Residue swaps in a minibinder against an oyster fucolectin-domain protein

The target was the fucolectin tachylectin-4 pentraxin-1 domain-containing protein from Ostreidae.

Target sequence: MSLAFENQGWRKYEVIWRENSALGKPTNGSSVYGNDYTNWSPDYATDGIVQKNDTEFFHSAFEQFPWIRIDLLEIAPISFIRVYNRKSLGHRFHDVAVEVSNNSDYVQRGFYQGPAANGEVVDIMCDSHTVARYVRLRIMKGSNNCLNIPELEIYTH

Starting minibinder: RKEEIKKEIREEIKKVRKLYEKLPAGDYLKIIVDEDDEDVDEEELLAFLEKLKEVKEKMKEKLKNQ

Backbone model:
Amino acid sequence: MSLAFENQGWRKYEVIWRENSALGKPTNGSSVYGNDYTNWSPDYATDGIVQKNDTEFFHSAFEQFPWIRIDLLEIAPISFIRVYNRKSLGHRFHDVAVEVSNNSDYVQRGFYQGPAANGEVVDIMCDSHTVARYVRLRIMKGSNNCLNIPELEIYTH
Amino acid sequence: RKEEIKKEIREEIKKVRKLYEKLPAGDYLKIIVDEDDEDVDEEELLAFLEKLKEVKEKMKEKLKNQ
């Protein structure tokens, strides 16, 4: 569904293959709920398991601007991020910026206002010419938030 | 000459789809072909064929690195 926007206007002869560059990549989170990595580790967000239940998905602690960072291990031309939202309390996914970095400084290249529905598959398009190694999804609004990410994918060119 | 190129395109699409079936879940593949386009010129068809071959070789490389 997400690539349908970019393919509106119908190309007669086109082949598109996009790899999920996030699969199996190292992650870090701003926090982990209860410091319980067995249930809530950020590593679950890139393990390739889309069908998650009540545990074994990234769950930050409650904080103002929680985030998850994915290290692609190389500089990549990023197209969009696909998030498979939590099946309950899905509204927690709101006002999420996609930030990127090749150094210590992050710049915002995408944004999703939300809130998302339970179980919604959310595609967040990045600005053209987004080339980076580090990708961070961060909630940008509110005073007390929680970031829940069962699975995300990062598609590159 | 165009029909020969279209035949080769169909064969490469089969190869690409077979490789795609072996890749782990999460990858996205979309192939668009308008078989009824009488206006397509030979150069456009050849460019598409070359792109298919490039994708095919990249998929083979990915499968080797698993």
């Amino acid at each position: 569904m997400s690539l349908a926007f970019e393919n509106q206007g119908w190309r007669k002869y086109e082949v598109i293959w996009r790899e999920n560059s996030a699969l199996g990549k190292p992650t870090n989170g701003s926090s982990v709920y209860g410091n319980d990595y067995t249930n809530w580790s950020p590593d679950y967000a890139t393990d390739g398991i889309v069908q998650k239940n009540d545990t074994e998905f990234f769950h930050s602690a409650f904080e103002q601007f929680p985030w998850i960072r994915i290290d692609l291990l190389e500089i990549a031309p990023i197209s969009f991020i696909r998030v498979y939202n939590r099946k309950s309390l899905g509204h927690r996914f709101h006002d999420v910026a996609v930030e990127v970095s090749n150094n210590s400084d992050y710049v915002q290249r995408g944004f999703y206002q939300g809130p998302a529905a339970n179980g919604e598959v959310v595609d967040i398009m990045c600005d053209s010419h987004t080339v980076a190694r580090y990708v961070r999804l961060r909630i940008m609004k509110g005073s007390n938030n929680c970031l829940n990410i069962p699975e995300l994918e990062i598609y590159t060119h | 000459r165009k029909e020969e190129i279209k035949k080769e395109i169909r064969e490469e699409i089969k190869k690409v789809r077979k490789l795609y079936e072996k890749l782990p879940a999460g990858d996205y593949l979309k192939i668009i072909v308008d078989e009824d386009d009488e206006d397509v010129d030979e150069e456009e068809l050849l460019a598409f064929l070359e792109k298919l071959k490039e994708v095919k070789e990249k998929m083979k490389e990915k499968l080797k690195n698993q």

All structures and effects on binding described here were computed, not measured.

The first variant, G26R/V33I, changed a loop glycine and a valine in the binder's strand. Neither had assignable contacts, since the starting design could not be placed reliably on the target. The modelled interface was essentially unchanged, its placement still uncertain, and the starting sequence remained the working design.

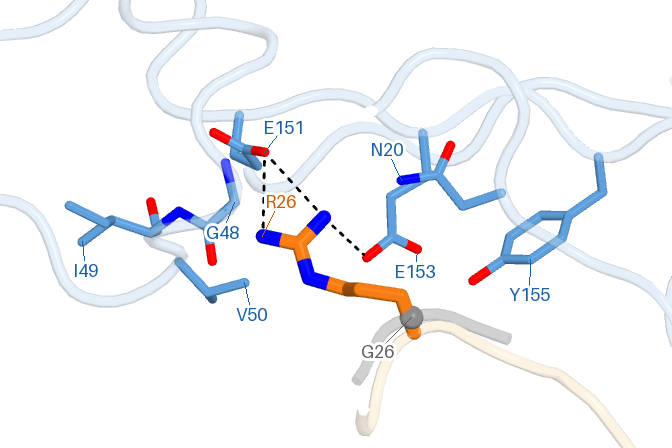
G26R near target Asn20, Val50, Glu153 and Tyr155, with the old residue in gray, the new in orange and target residues in blue. Dashes in these pictures mark polar contacts in a single prediction; only those that persist from model to model count as bonds in the text.

L29H replaced a strand leucine, also without known partners, with a more polar ring. The swap was expected to hurt and was dropped. With no dependable pose, contacts could not explain why.

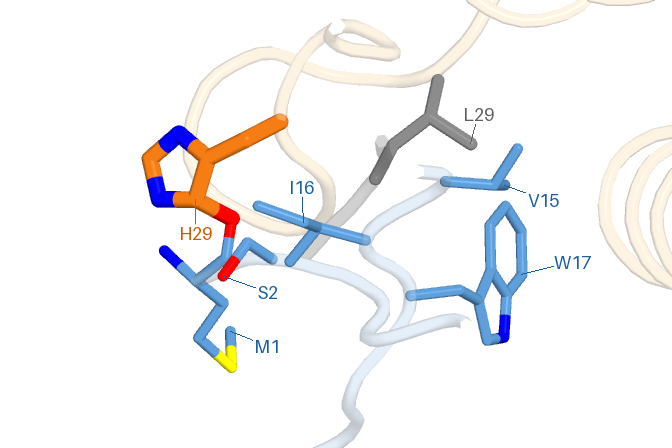
L29H with target Val15, Ile16 and Trp17.

F48N put a small amide in place of a phenylalanine in the second helix, whose target contacts were likewise undefined. The modelled interface deteriorated, so Phe48 stayed. Docking remained uncertain, though losing a large hydrophobic group may have cost packing.

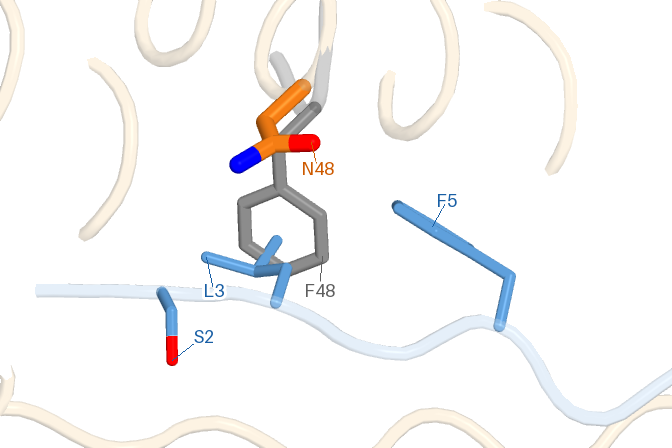
F48N with target Ser2, Leu3 and Phe5, the old binder superposed on the new pose.

D27G removed an acidic side chain, with no established partner, from the start of the strand. The modelled interface improved, and this became the working design. The binder now had a definable pose, with Gly27 grazing target Arg18 and Tyr155. Glycine may have let the backbone approach more closely or bend in a way aspartate disfavored.

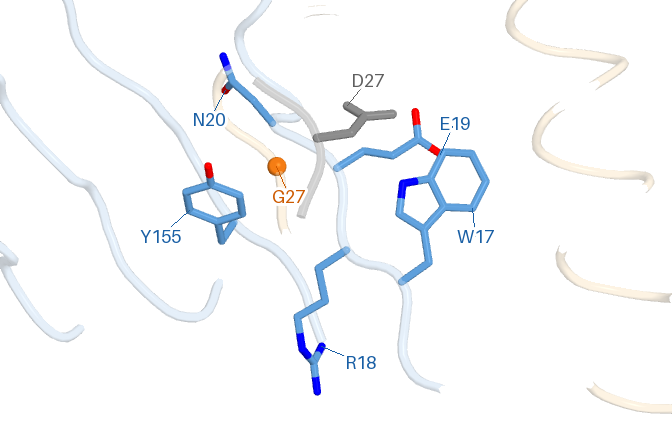
D27G with target Trp17, Arg18, Glu19, Asn20 and Tyr155.

D37E/K51F altered binder Asp37, a loop residue salt-bridged to target Lys12, and binder Lys51, which lay against target Val15 from the second helix. The pair was expected to hurt badly and was discarded. The binder lost its reliable placement. A longer acid could have misaligned the bridge, or the ring could have crowded Val15, but the effects were not separated.

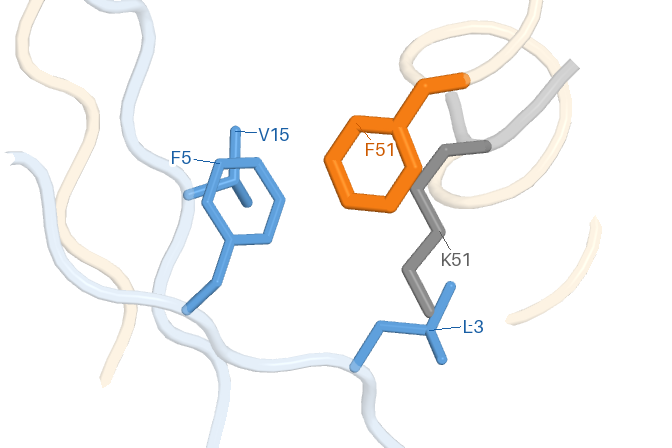
K51F with target Leu3, Phe5 and Val15.

A25G trimmed a loop alanine that made no consistent contact with the target. It made no appreciable difference to the modelled interface and was not kept. Glycine found no partner either, suggesting that the methyl group mattered little at this stage.

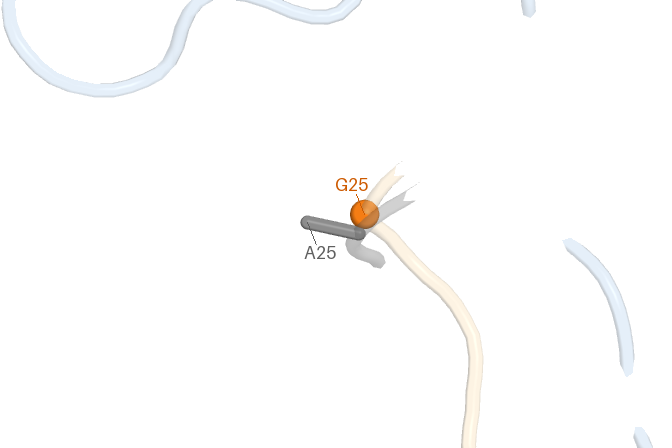
A25G, with no target residue near enough to be drawn.

I32T changed a strand residue that rested against target Arg11, Lys12 and Glu14 and shared a backbone hydrogen bond with Glu14. The modelled interface held about level, and the working design stayed as it was. Thr32 kept all but the Arg11 contact, while binder Tyr28 lost a hydrogen bond to target Arg18. Threonine is beta-branched like isoleucine, which probably preserved the strand pairing.

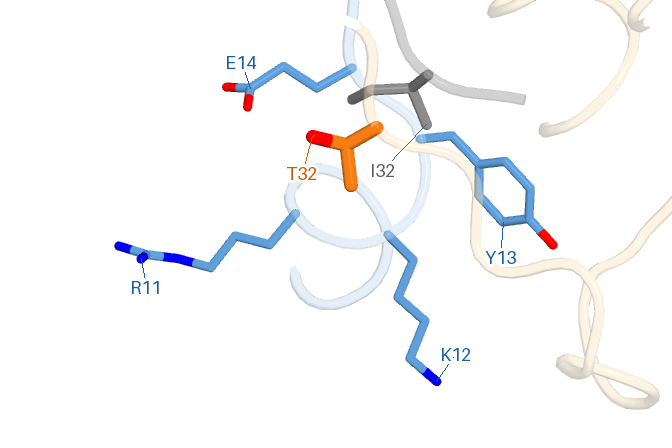
I32T with target Arg11, Lys12, Tyr13 and Glu14.

P24K/I32T combined that strand swap with replacement of a loop proline that only brushed target Leu23. The modelled interface improved greatly, and both swaps were carried forward. Lys24 just reached target Tyr84, and Thr32 retained its Lys12 contact and its backbone bond to Glu14. Binder Gly26 gained hydrogen bonds from its backbone to target Glu153 and the backbone of target Asn20, and binder Tyr28 settled against target Phe80. Meanwhile, binder Tyr28 lost its hydrogen bond to target Arg18, Asp37 its bridge to target Lys12, and Lys62 its packing with target Glu19. Since I32T alone had been neutral, the gain seemed to require P24K, perhaps because removing proline let the loop rearrange.

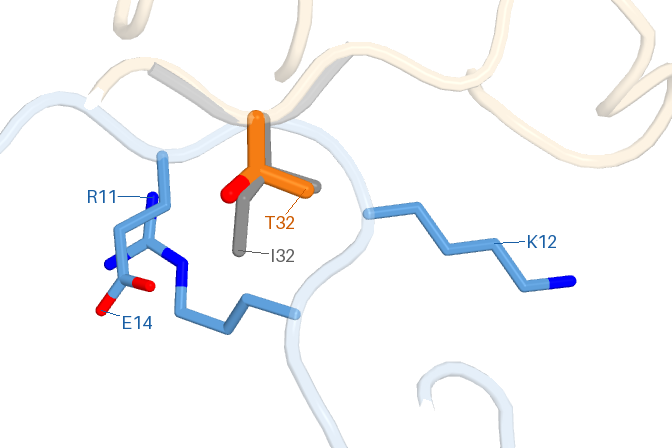
I32T with target Arg11, Lys12 and Glu14, the old binder superposed on the new pose.

L45I shifted the branch point of a second-helix side chain lying against target Tyr13. The modelled interface deteriorated sharply, and leucine was retained. Ile45 still touched Tyr13 and the binder's Asp37 bridge returned, but binder Gly26 lost its bond to target Glu153. Beta-branching suits a helix less well and may have shifted the packing, although the contacts hardly explained so large a loss.

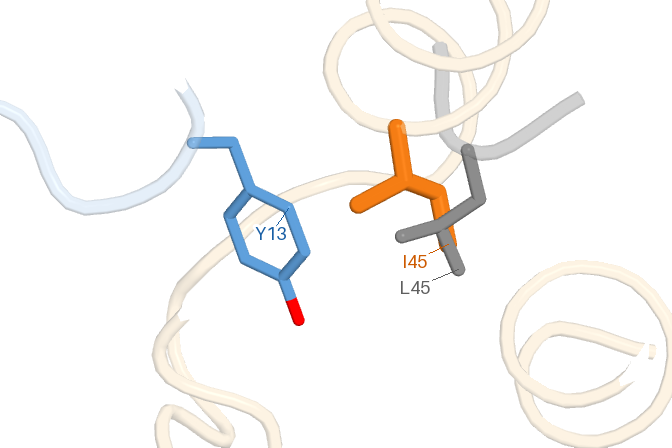
L45I beside target Tyr13.

L23F enlarged the binder's loop leucine that leaned on target Trp17. This was expected to hurt considerably and was not adopted. Phe23 still met Trp17, and binder Asp37 and Lys62 recovered their earlier contacts. However, binder Gly26 lost its backbone bond to target Asn20, and binder Tyr28 came away from target Phe80 and Tyr155. The larger ring probably displaced the loop and the start of the strand.

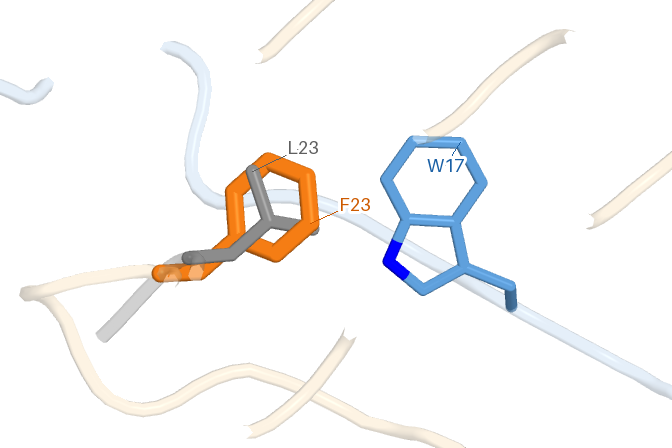
L23F beside target Trp17, the old binder superposed on the new pose.

G26Y added an aromatic side chain to the loop residue whose backbone bonded to target Asn20 and Glu153. A large deterioration of the modelled interface followed, so glycine stayed. Tyr26 held the Asn20 bond and reached target Leu23 but lost Glu153. Binder Lys58 also left target Trp17, and added contacts from binder Asp37 and Lys62 did not compensate. In this pose, the loop apparently needed glycine's small size or backbone freedom.

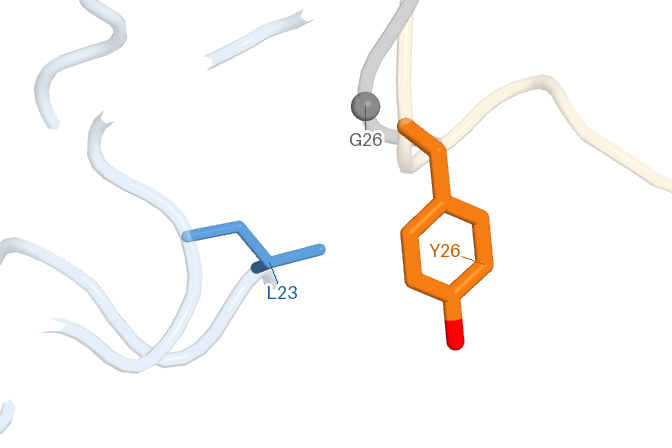
G26Y beside target Leu23, the old binder superposed on the new pose.

T32I restored the original strand residue where threonine touched target Lys12 and paired with the backbone of target Glu14. The reversal was expected to hurt, and Thr32 was kept. Isoleucine preserved those contacts and added packing against Glu14, while binder Lys30 gained contact with target Ile16, so lost contacts were not the explanation. Threonine evidently contributed once Lys24 was present, possibly because a small polar group suited these charged neighbors better in the adjusted pose.

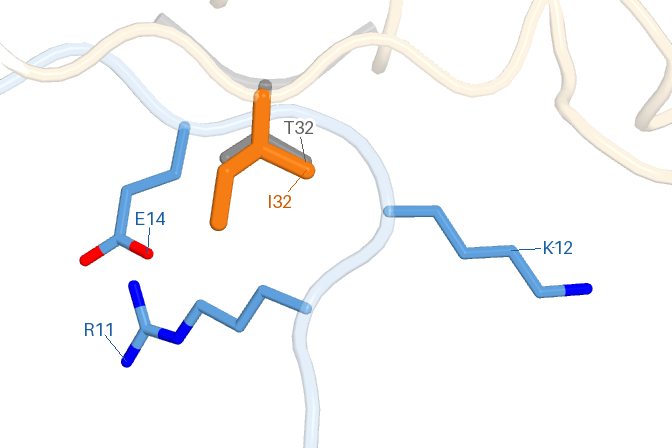
T32I with target Arg11, Lys12 and Glu14.

M59I exchanged a flexible second-helix methionine, in contact with target Trp17, for a shorter, branched residue. The swap was expected to help and joined the working design. Ile59 lay against the same tryptophan, although binder Asp34 lost a hydrogen bond to target Tyr13. The stiffer side chain may have fitted the indole more snugly, outweighing any cost of beta-branching at this point in the helix.

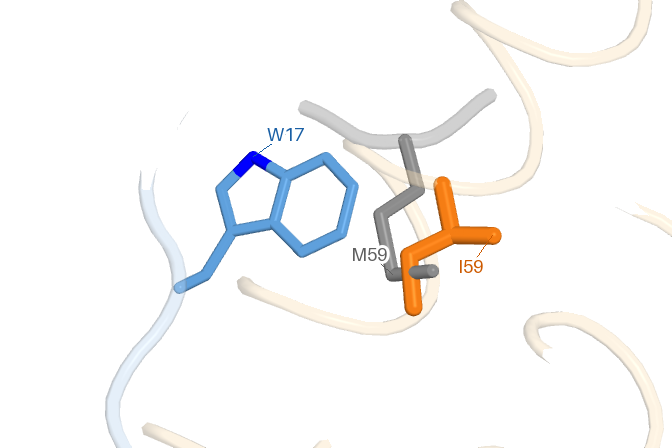
M59I beside target Trp17.

E44F/K62Y put two aromatics on the second helix, where Glu44 had no lasting target contact and Lys62 now formed a salt bridge with target Glu19. The modelled interface neither improved nor deteriorated appreciably, and the pair was left out. Phe44 reached target Tyr13 and Tyr62 lay against target Trp17 and Glu19, but the bridge was gone and binder Leu29 lost touch with Trp17. Gains and losses may have cancelled.

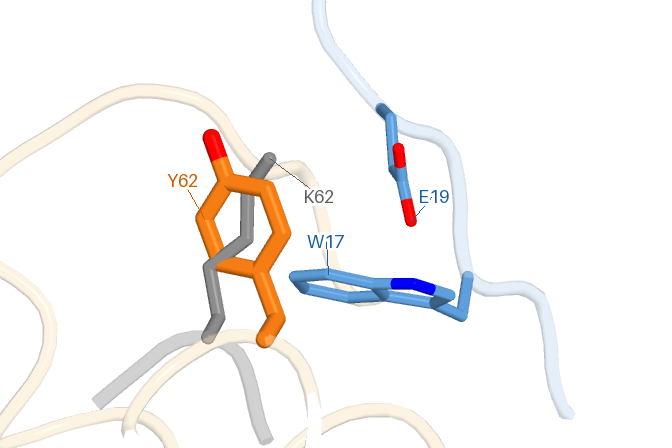
K62Y with target Trp17 and Glu19.

V33D introduced a charge at the strand valine resting on target Tyr13. The modelled interface deteriorated markedly, and the variant was set aside. Asp33 still touched Tyr13, and binder Thr32 and Asp34 regained contacts nearby, but binder Gly26 lost its bond to target Asn20. Aspartate is a poor strand former and costly to bury against a ring, either of which could have unsettled the pairing.

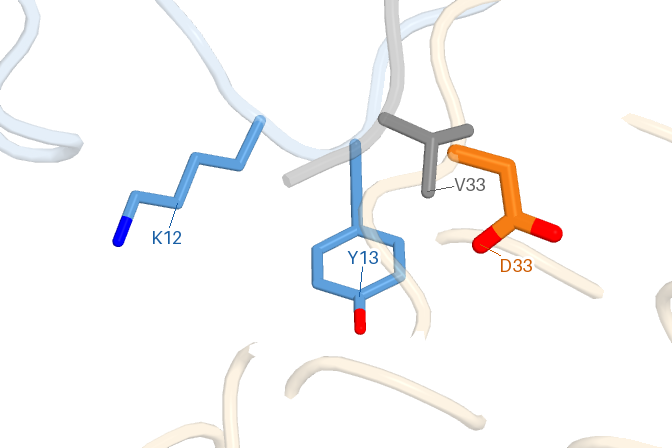
V33D with target Lys12 and Tyr13.

G26R/T32I changed both the loop glycine bonded to target Asn20 and Glu153 and the threonine paired with target Glu14. Together they were expected to hurt severely, and neither was kept. Arg26 had no consistent partner, and binder Gly27 lost its hydrogen bond to target Tyr155. Ile32 kept its backbone bond and added packing with Glu14, and binder Asp34 regained its bond to target Tyr13. Loop disruption was a plausible cause, but T32I had already been unfavorable alone, so arginine could not take all the blame. G26R had appeared harmless in the first variant, perhaps because there was then no settled pose to disturb.

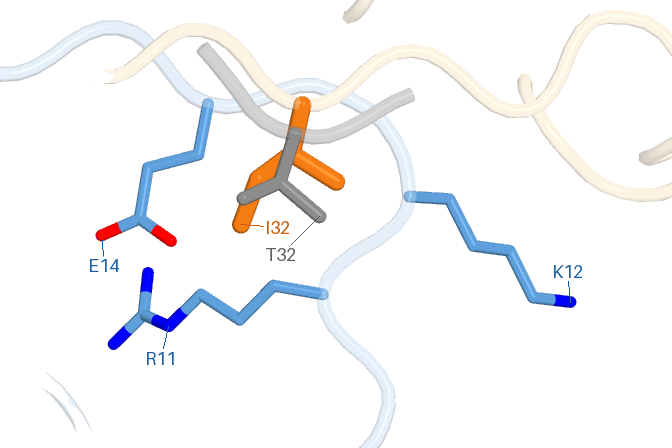
T32I with target Arg11, Lys12 and Glu14.

I9N placed a polar amide in the first helix, where isoleucine only skimmed target Tyr13. The modelled interface deteriorated steeply, and the swap was rejected. The binder could no longer be docked reliably. So slight a contact hardly explained this; Ile9 more likely supported the binder's own hydrophobic core.

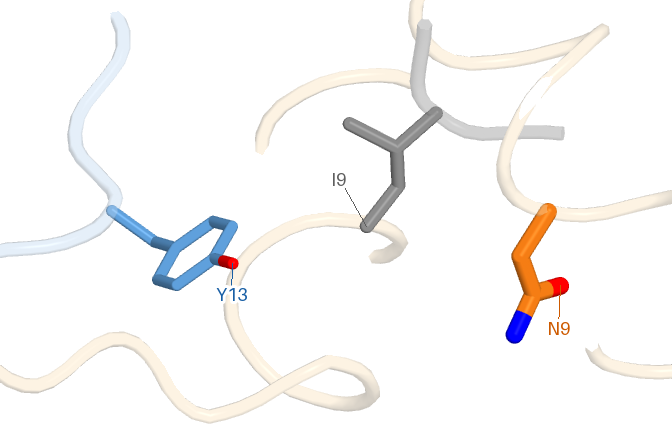
I9N beside target Tyr13, the variant superposed on the earlier design's pose.

The best design overall was P24K/D27G/I32T/M59I, with a confidently modelled interface greatly improved over the start.

Final sequence: RKEEIKKEIREEIKKVRKLYEKLKAGGYLKITVDEDDEDVDEEELLAFLEKLKEVKEKIKEKLKNQ

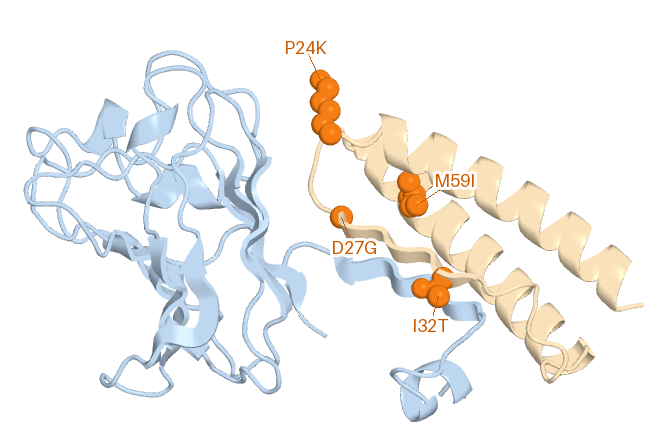
The final complex, with the target in pale blue, the binder in pale orange and side chains that differ from the start as orange spheres.

Against this target, the predictions favored a binder strand paired backbone to backbone with the target's, using binder Tyr28, Lys30, Thr32 and the adjoining Asp34 opposite target Arg18, Ile16, Glu14 and Lys12. Leading into that strand, they favored glycines at binder positions 26 and 27, whose backbones bonded to target Asn20, Glu153 and Tyr155, with the binder's Tyr28 ring against target Arg18, Phe80 and Tyr155. Lysine in place of proline at position 24 did best together with threonine at 32.

Largely hydrophobic side chains covered the exposed face of the target strand. Binder Val33, Val40, Leu45 and Phe48 met target Tyr13; binder Ile31, Phe48, Lys51, Leu52 and Val55 met target Val15; and binder Tyr20, Leu23, Leu29, Val55, Lys58 and Ile59 surrounded target Trp17. At the two ends, binder Asp37 and Lys62 formed salt bridges with target Lys12 and Glu19. Shape appeared to matter more than added contact, with leucine preferred at 23 and 45 but isoleucine at 59. The predictions argued against aspartate at 27, bulky residues at 26, an aromatic at 23, and polar replacements at binder positions 9, 29, 33 and 48.